Target: response regulator receiver protein from Bacteroidota

Target sequence: MKEVSILYICRNADIVDTMVRVINKTENWKGVGVQTDDQAMEIFSENNFDIILLGSGIEDASEKRLRSYFTSRCEDVIVIQHYGGGSGLLQTEILQALSQKE

Starting binder: MSKEEIEEMIQDWKDALGRWFREIRRVGPENLSKIRVKQMLGVSKMMYKLAYDSDEVRVEALKLIKLLEKILKKMN

Structure prediction before any mutation:
Amino acid sequence: MKEVSILYICRNADIVDTMVRVINKTENWKGVGVQTDDQAMEIFSENNFDIILLGSGIEDASEKRLRSYFTSRCEDVIVIQHYGGGSGLLQTEILQALSQKE
Amino acid sequence: MSKEEIEEMIQDWKDALGRWFREIRRVGPENLSKIRVKQMLGVSKMMYKLAYDSDEVRVEALKLIKLLEKILKKMN
């Protein structure tokens, strides 16, 4: 199975822990989470990610800055916003994003 | 996936489709971002493709797909 690297970004630490646990339930998915823009840019520069998930609490200015940072350094990365909706919707959002890369 | 996991996914899909219809009506199609419309459309198409045995998901996803395609055309 091909490994899928997923970065989740959300200001709330408890939500980050929960979402990372949910992502990692799928065997070939490797989720990591961070809270701040600086943390996100640092981990992205040191690692390869396929998908970036933006939590609903990310400010508009931060979203624009982060999207610009990620896409300028990796043409193939897909950035999506996740507003909740349960693990089934999250899984579907990730599957849809992966279908775009093929 | 277990039967229970599939049933939970179907319920999550139904809830999302309902929320997105209400969001479009409340916000107004001209006030949605192109990125948001494209994301809703892509995910709705995935729900339609994977619907399993849920006729409700298939019908509601198709309705939303057609609405979103119309909205997206006006944005282009």

All structures and binding outcomes here are computed predictions, not measurements.

## Trial 1

Q: Does D12I+G42H strengthen, weaken or preserve the starting design's predicted binding?

A: It greatly weakens it, leaving no reliable pose. Binder D12, in helix 1, originally rests against target G86 and G88 and hydrogen-bonds to G88's backbone, which isoleucine's side chain cannot do. Histidine adds bulk where G42, in helix 2, grazes target Q96. Either could be responsible. The starting design remains the incumbent, the best so far.

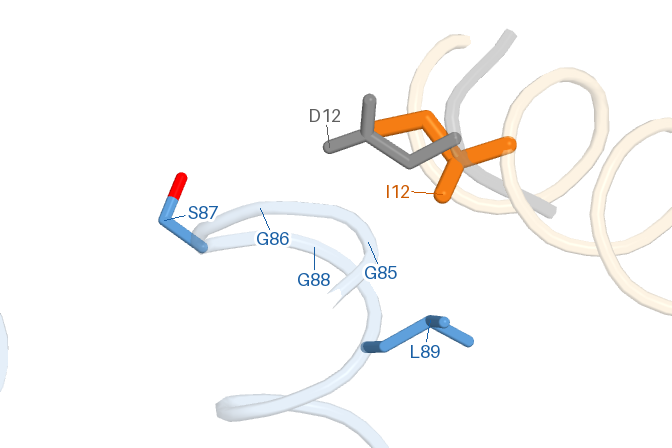
D12I near target G86 and G88, with the old side chain gray, the new one orange and target residues blue. Throughout, dashed lines are the polar contacts of just the one model drawn; only those that persist from model to model count as bonds in the text.

## Trial 2

Q: How does G42K affect affinity?

A: Predicted affinity falls sharply, and no dependable pose emerges. With histidine and lysine both faring badly, the spot beside target Q96 may have little room for a large side chain. The incumbent stays.

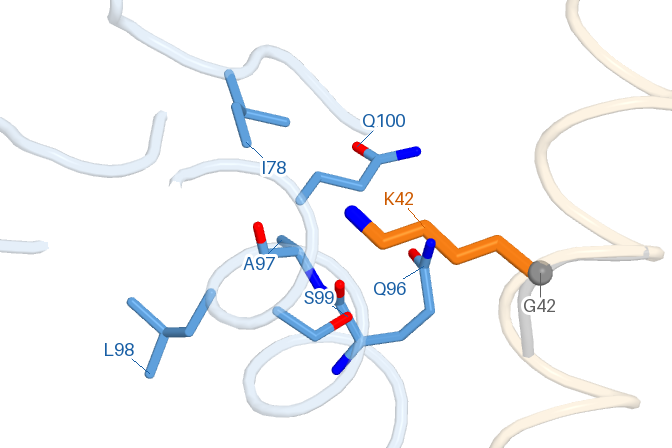
G42K, overlaid on the earlier pose, near target Q96 and S99.

## Trial 3

Q: Would you expect M9Q+D12A+Q39I to help the binder engage the target?

A: No, it should severely hinder engagement, and the placement becomes uncertain. The incumbent's M9 lies against target G88, while D12 and Q39 hydrogen-bond to the backbones of target G88 and Q81, respectively. Alanine and isoleucine cannot supply those bonds, a plausible cause, though no substitution is isolated. None is kept.

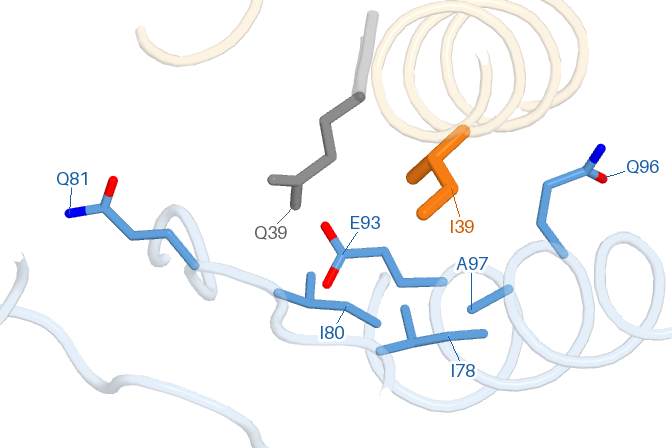
Q39I near target I80 and Q81.

## Trial 4

Q: Does M40W make this a weaker binder?

A: Not weaker; stronger, in fact, by prediction. In helix 2, M40 has no lasting target contact, whereas tryptophan reaches target Y83, and binder Q39 gains contact with target I80. The broad aromatic ring probably covers the tyrosine better. This variant becomes the incumbent.

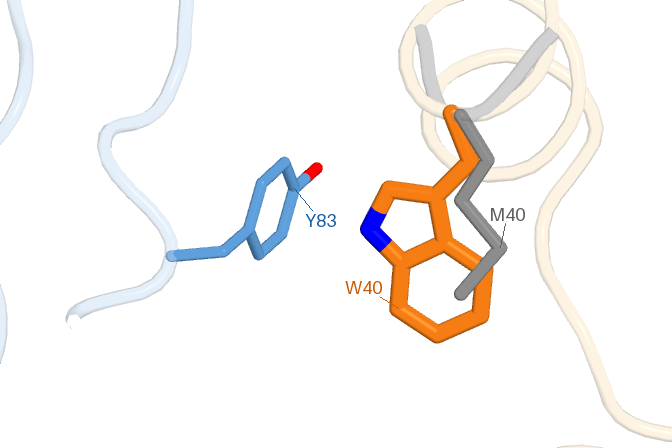
M40W beside target Y83.

## Trial 5

Q: What is your best estimate of binding after M47Y+L50V?

A: Much weaker, by this estimate, with no trustworthy pose. In helix 2, M47 only brushes target L89 and T92, and L50 makes no consistent contact. Tyrosine might crowd the interface, or valine might destabilize the helix, but the contacts cannot settle this. The incumbent stands.

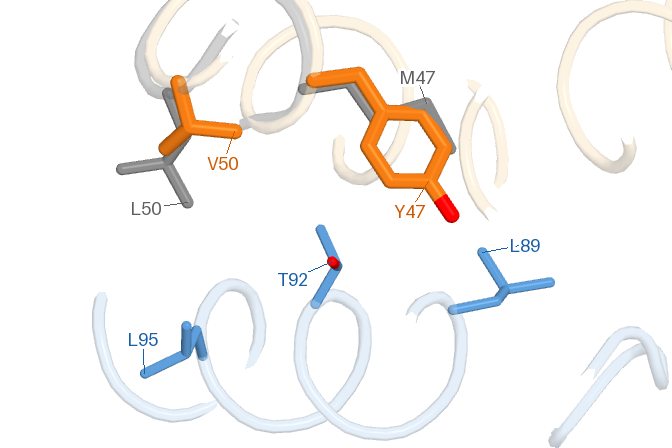
M47Y+L50V, overlaid on the earlier pose, near target L89, T92 and L95.

## Trial 6

Q: Evaluate the effect of M46F+M47I on affinity.

A: Predicted affinity increases. In helix 2, M46 lies against target T92 and Q96, while phenylalanine meets L95 and Q96. I47 grazes only target T92, and binder V43 loses target Q96. Both new side chains may suit this helical surface by staying hydrophobic, but neither earns separate credit. Both enter the incumbent.

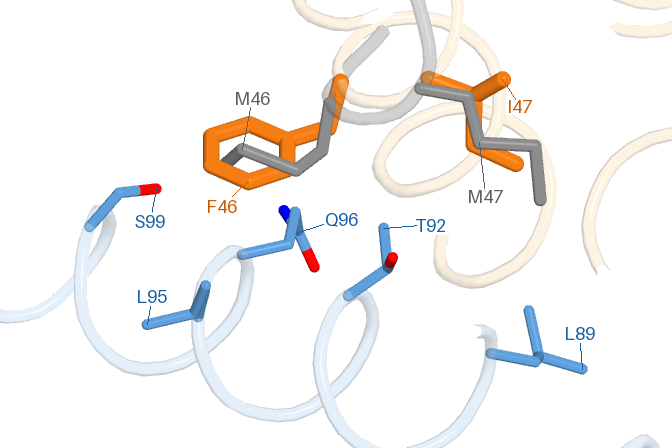
M46F+M47I facing target T92, L95 and Q96.

## Trial 7

Q: Should R36L+L50Q help engagement?

A: No, it should hinder it badly, and the binder finds no convincing placement. R36, in helix 2, hydrogen-bonds to target Q81 and leans on Y83; leucine lacks its reach and polar tip. Glutamine puts a polar group where L50 skims target T92. Their effects cannot be separated, and both are dropped.

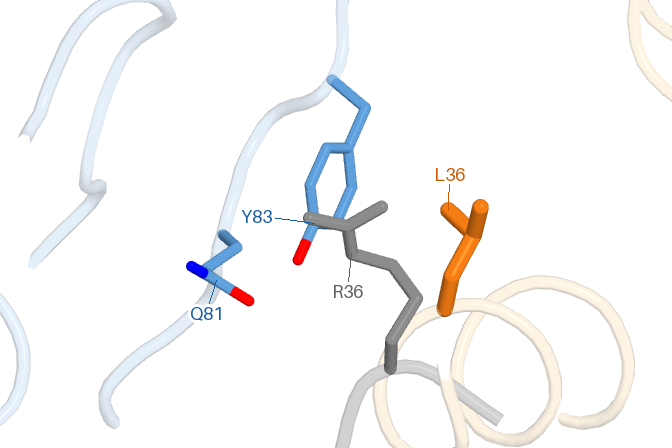
R36L near target Q81 and Y83.

## Trial 8

Q: Is the binder weaker with V43H?

A: Yes, far weaker in the prediction, with no reliable pose. Binder V43, in helix 2, nestles against target E93. A larger, polar ring probably fits poorly in a space suited to compact valine. The incumbent holds.

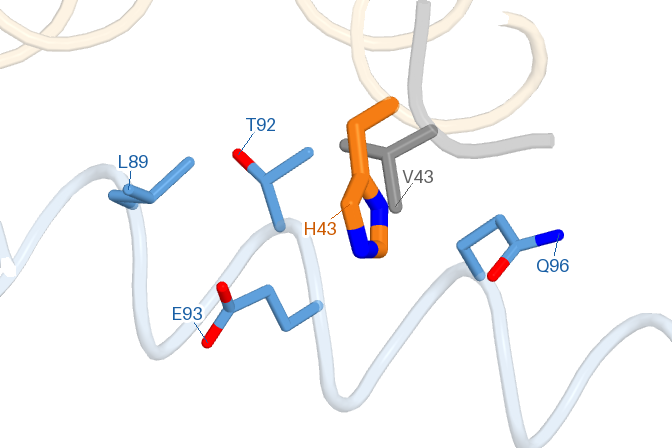
V43H near target E93 and Q96.

## Trial 9

Q: Does R26K strengthen, weaken or preserve binding?

A: It roughly preserves it, by this estimate. Neither side chain at this helix 1 position keeps contact with the target, and both are positively charged, so little change is unsurprising. The incumbent retains R26.

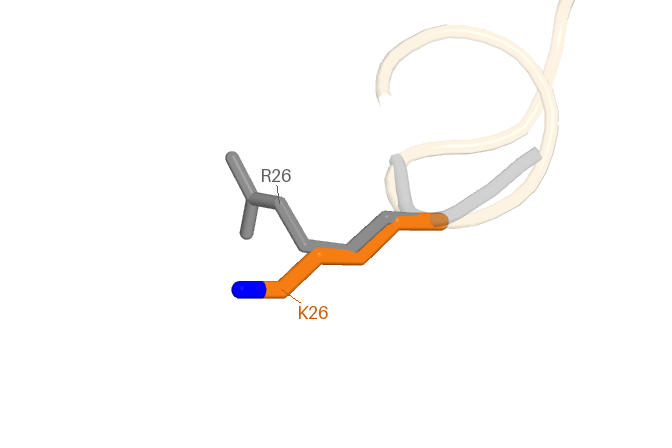
R26K, with no target residue close enough to draw.

## Trial 10

Q: What does R36Y+F46S do to affinity?

A: Predicted affinity decreases. Y36 gives up target Y83 but contacts E63, R67, I80 and Q81, with hydrogen bonds to E63, R67 and Q81. Serine trades F46's packing on target L95 and Q96 for a slight touch on T92.

The pose shifts: binder W13 loses its hydrogen bond to target T92, and A16 leaves target L89. D12 exchanges packing on target G88 for G84 and L89 and bonds to G86's backbone. The new contacts apparently fail to repay the losses. The incumbent stays.

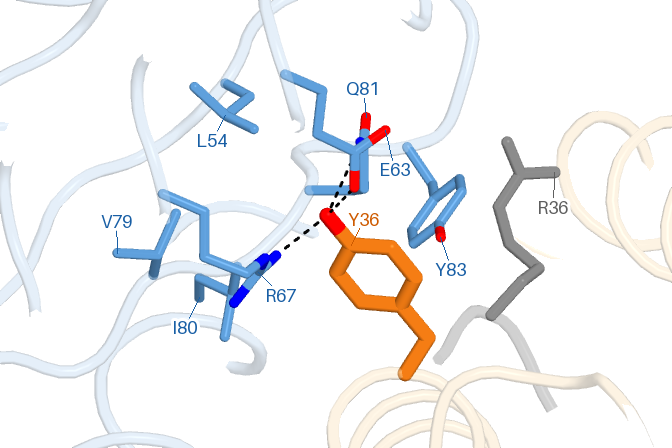
R36Y among target E63, R67, I80 and Q81.

## Trial 11

Q: Would you expect D12K to aid engagement?

A: No, it should hinder it greatly. Lysine still touches target G88 but loses G86 and the backbone hydrogen bond. Binder Q39 picks up target Y83, and V43 moves from target E93 to Q96. Short, acidic aspartate can accept a bond from a backbone NH and lysine cannot, which may explain why every replacement here accompanies a loss. D12 remains.

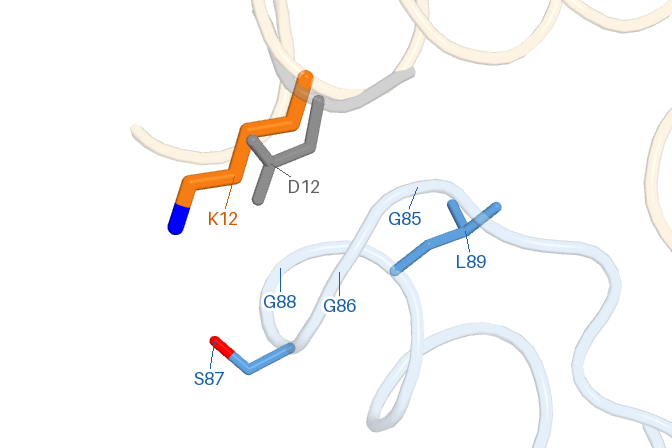
D12K near target G86 and G88.

## Trial 12

Q: Might M9N+I35R+V43T make this a weaker binder?

A: Yes, a much weaker one is predicted. N9 merely skims target G88, Q91 and T92, where methionine sat firmly on G88. In helix 2, R35 keeps I35's contact with target R67 and forms a salt bridge to E63, but brings like charges together. T43 swaps packing on target E93 for a hydrogen bond to Q96.

Binder D12 loses target G86, although M1 gains target L95, and Q39 and W40 gain target Y83. Lost hydrophobic packing or repulsion could be responsible. The incumbent is unchanged.

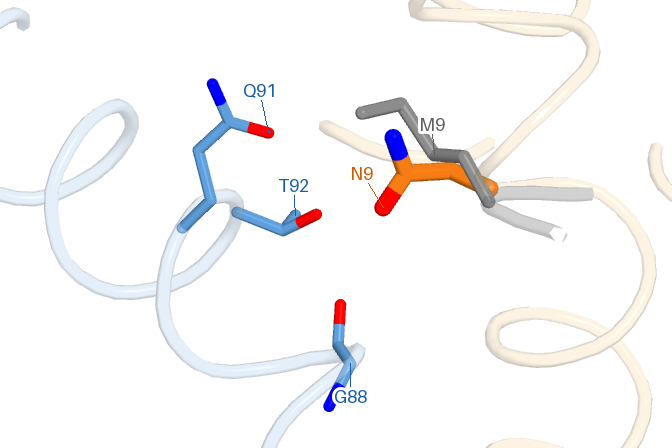
M9N near target G88, Q91 and T92.

## Trial 13

Q: What is your estimate of binding with W20N?

A: Greatly weakened, by this estimate, and without a credible pose. In helix 1, W20 lies against target L89. Small, polar asparagine probably cannot replace that broad hydrophobic cover. The incumbent keeps W20.

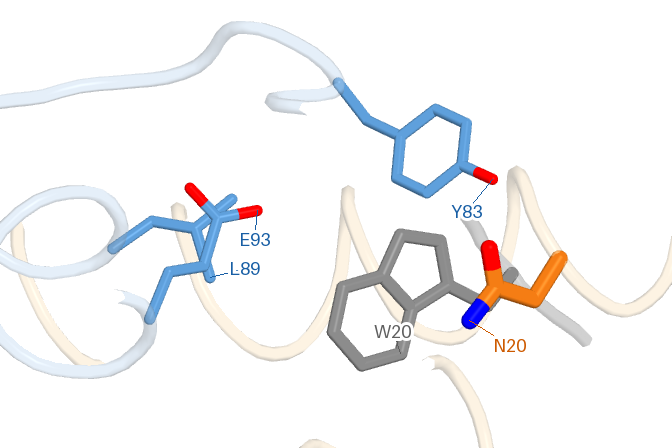
W20N near target Y83 and L89.

## Trial 14

Q: Evaluate how A16V affects affinity.

A: Predicted affinity drops steeply. Both alanine and valine contact target L89 from helix 1, and binder Q39 and W40 even gain target Y83, while V43 gains target Q96. These contacts do not explain the loss; valine's branching may strain the helix or a tight fit. A16 stays.

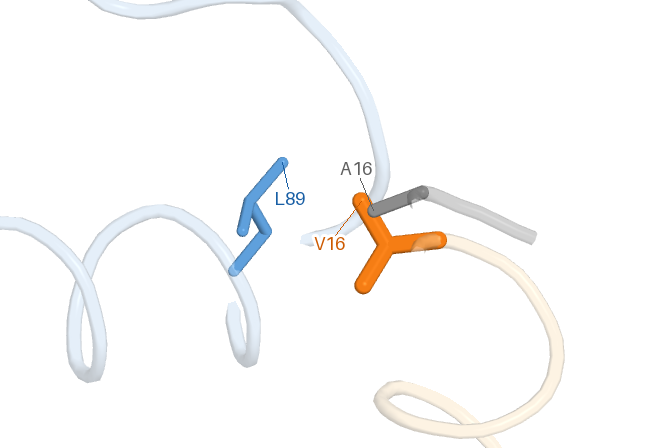
A16V beside target L89.

## Trial 15

Q: Would you expect I6R+E7K+F46M to help engagement?

A: Yes, it should help. Positions 6 and 7, in helix 1, have no persistent target contact before or after. The restored M46 meets target T92 and Q96, rather than L95 and Q96. Methionine's flexibility or added positive charge could contribute, but the effects are not separated. All three enter the incumbent.

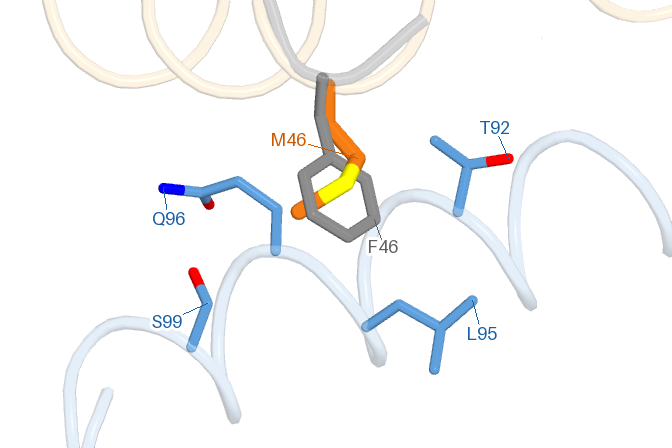
F46M facing target T92, L95 and Q96.

## Trial 16

Q: Does W13Y+R19V make the binder weaker?

A: Yes, it is predicted to be far weaker. In helix 1, tyrosine preserves W13's hydrogen bond to target T92 and adds packing there. Valine loses R19's light contact with target G84, G85 and L89, and binder D12 loses packing on target G88. The hold on this glycine-rich stretch may loosen, though either substitution could be the cause. Neither is kept.

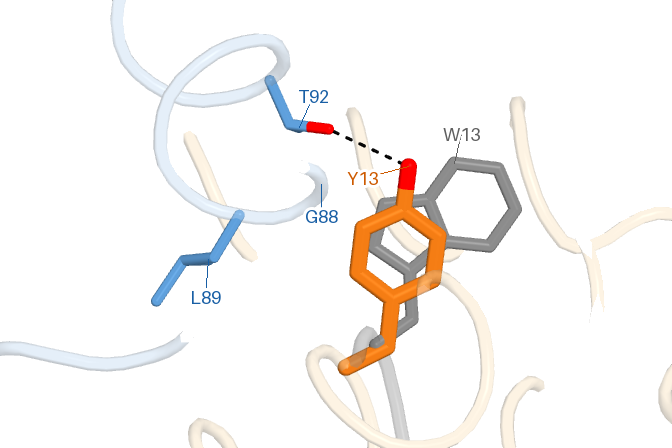
W13Y near target G88, L89 and T92.

## The final design

The best design, from trial 15, carries I6R+E7K+M40W+M47I. It is predicted to bind far better than the start, with a confidently modelled interface.

Final sequence: MSKEERKEMIQDWKDALGRWFREIRRVGPENLSKIRVKQWLGVSKMIYKLAYDSDEVRVEALKLIKLLEKILKKMN

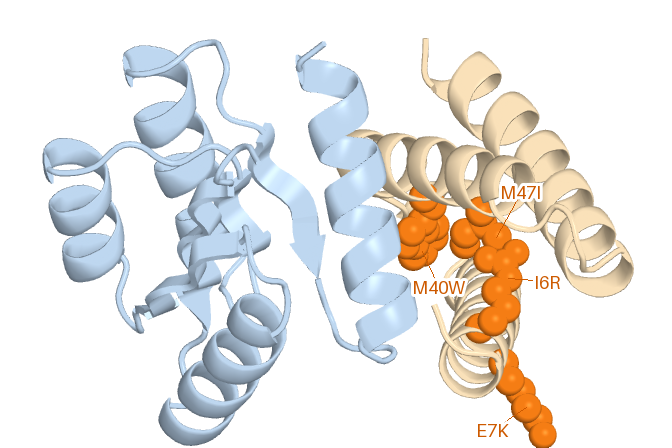
The final complex, with the target pale blue, the binder pale orange and side chains differing from the start as orange spheres.

## What the target wants

On binder helix 1, the predictions favor aspartate at 12 against target G86 and G88, bonding to the latter's backbone. Target L89 suits small A16 together with large, hydrophobic W20. M9 covers target G88 and W13 hydrogen-bonds to target T92, though neither is tested alone.

On helix 2, the modelled interface uses I35 against target R67, polar Q39 at target I80 and Q81, compact V43 against target E93 and Q96, and a sizeable hydrophobic residue at 46 over target T92 and Q96. Tryptophan is favored at 40, although its contact with target Y83 is not steady in the final model.

The predictions argue against bulk at 16, 42 or 43, a small polar residue at 20, and replacing D12. Extra contacts alone do not ensure better predicted binding.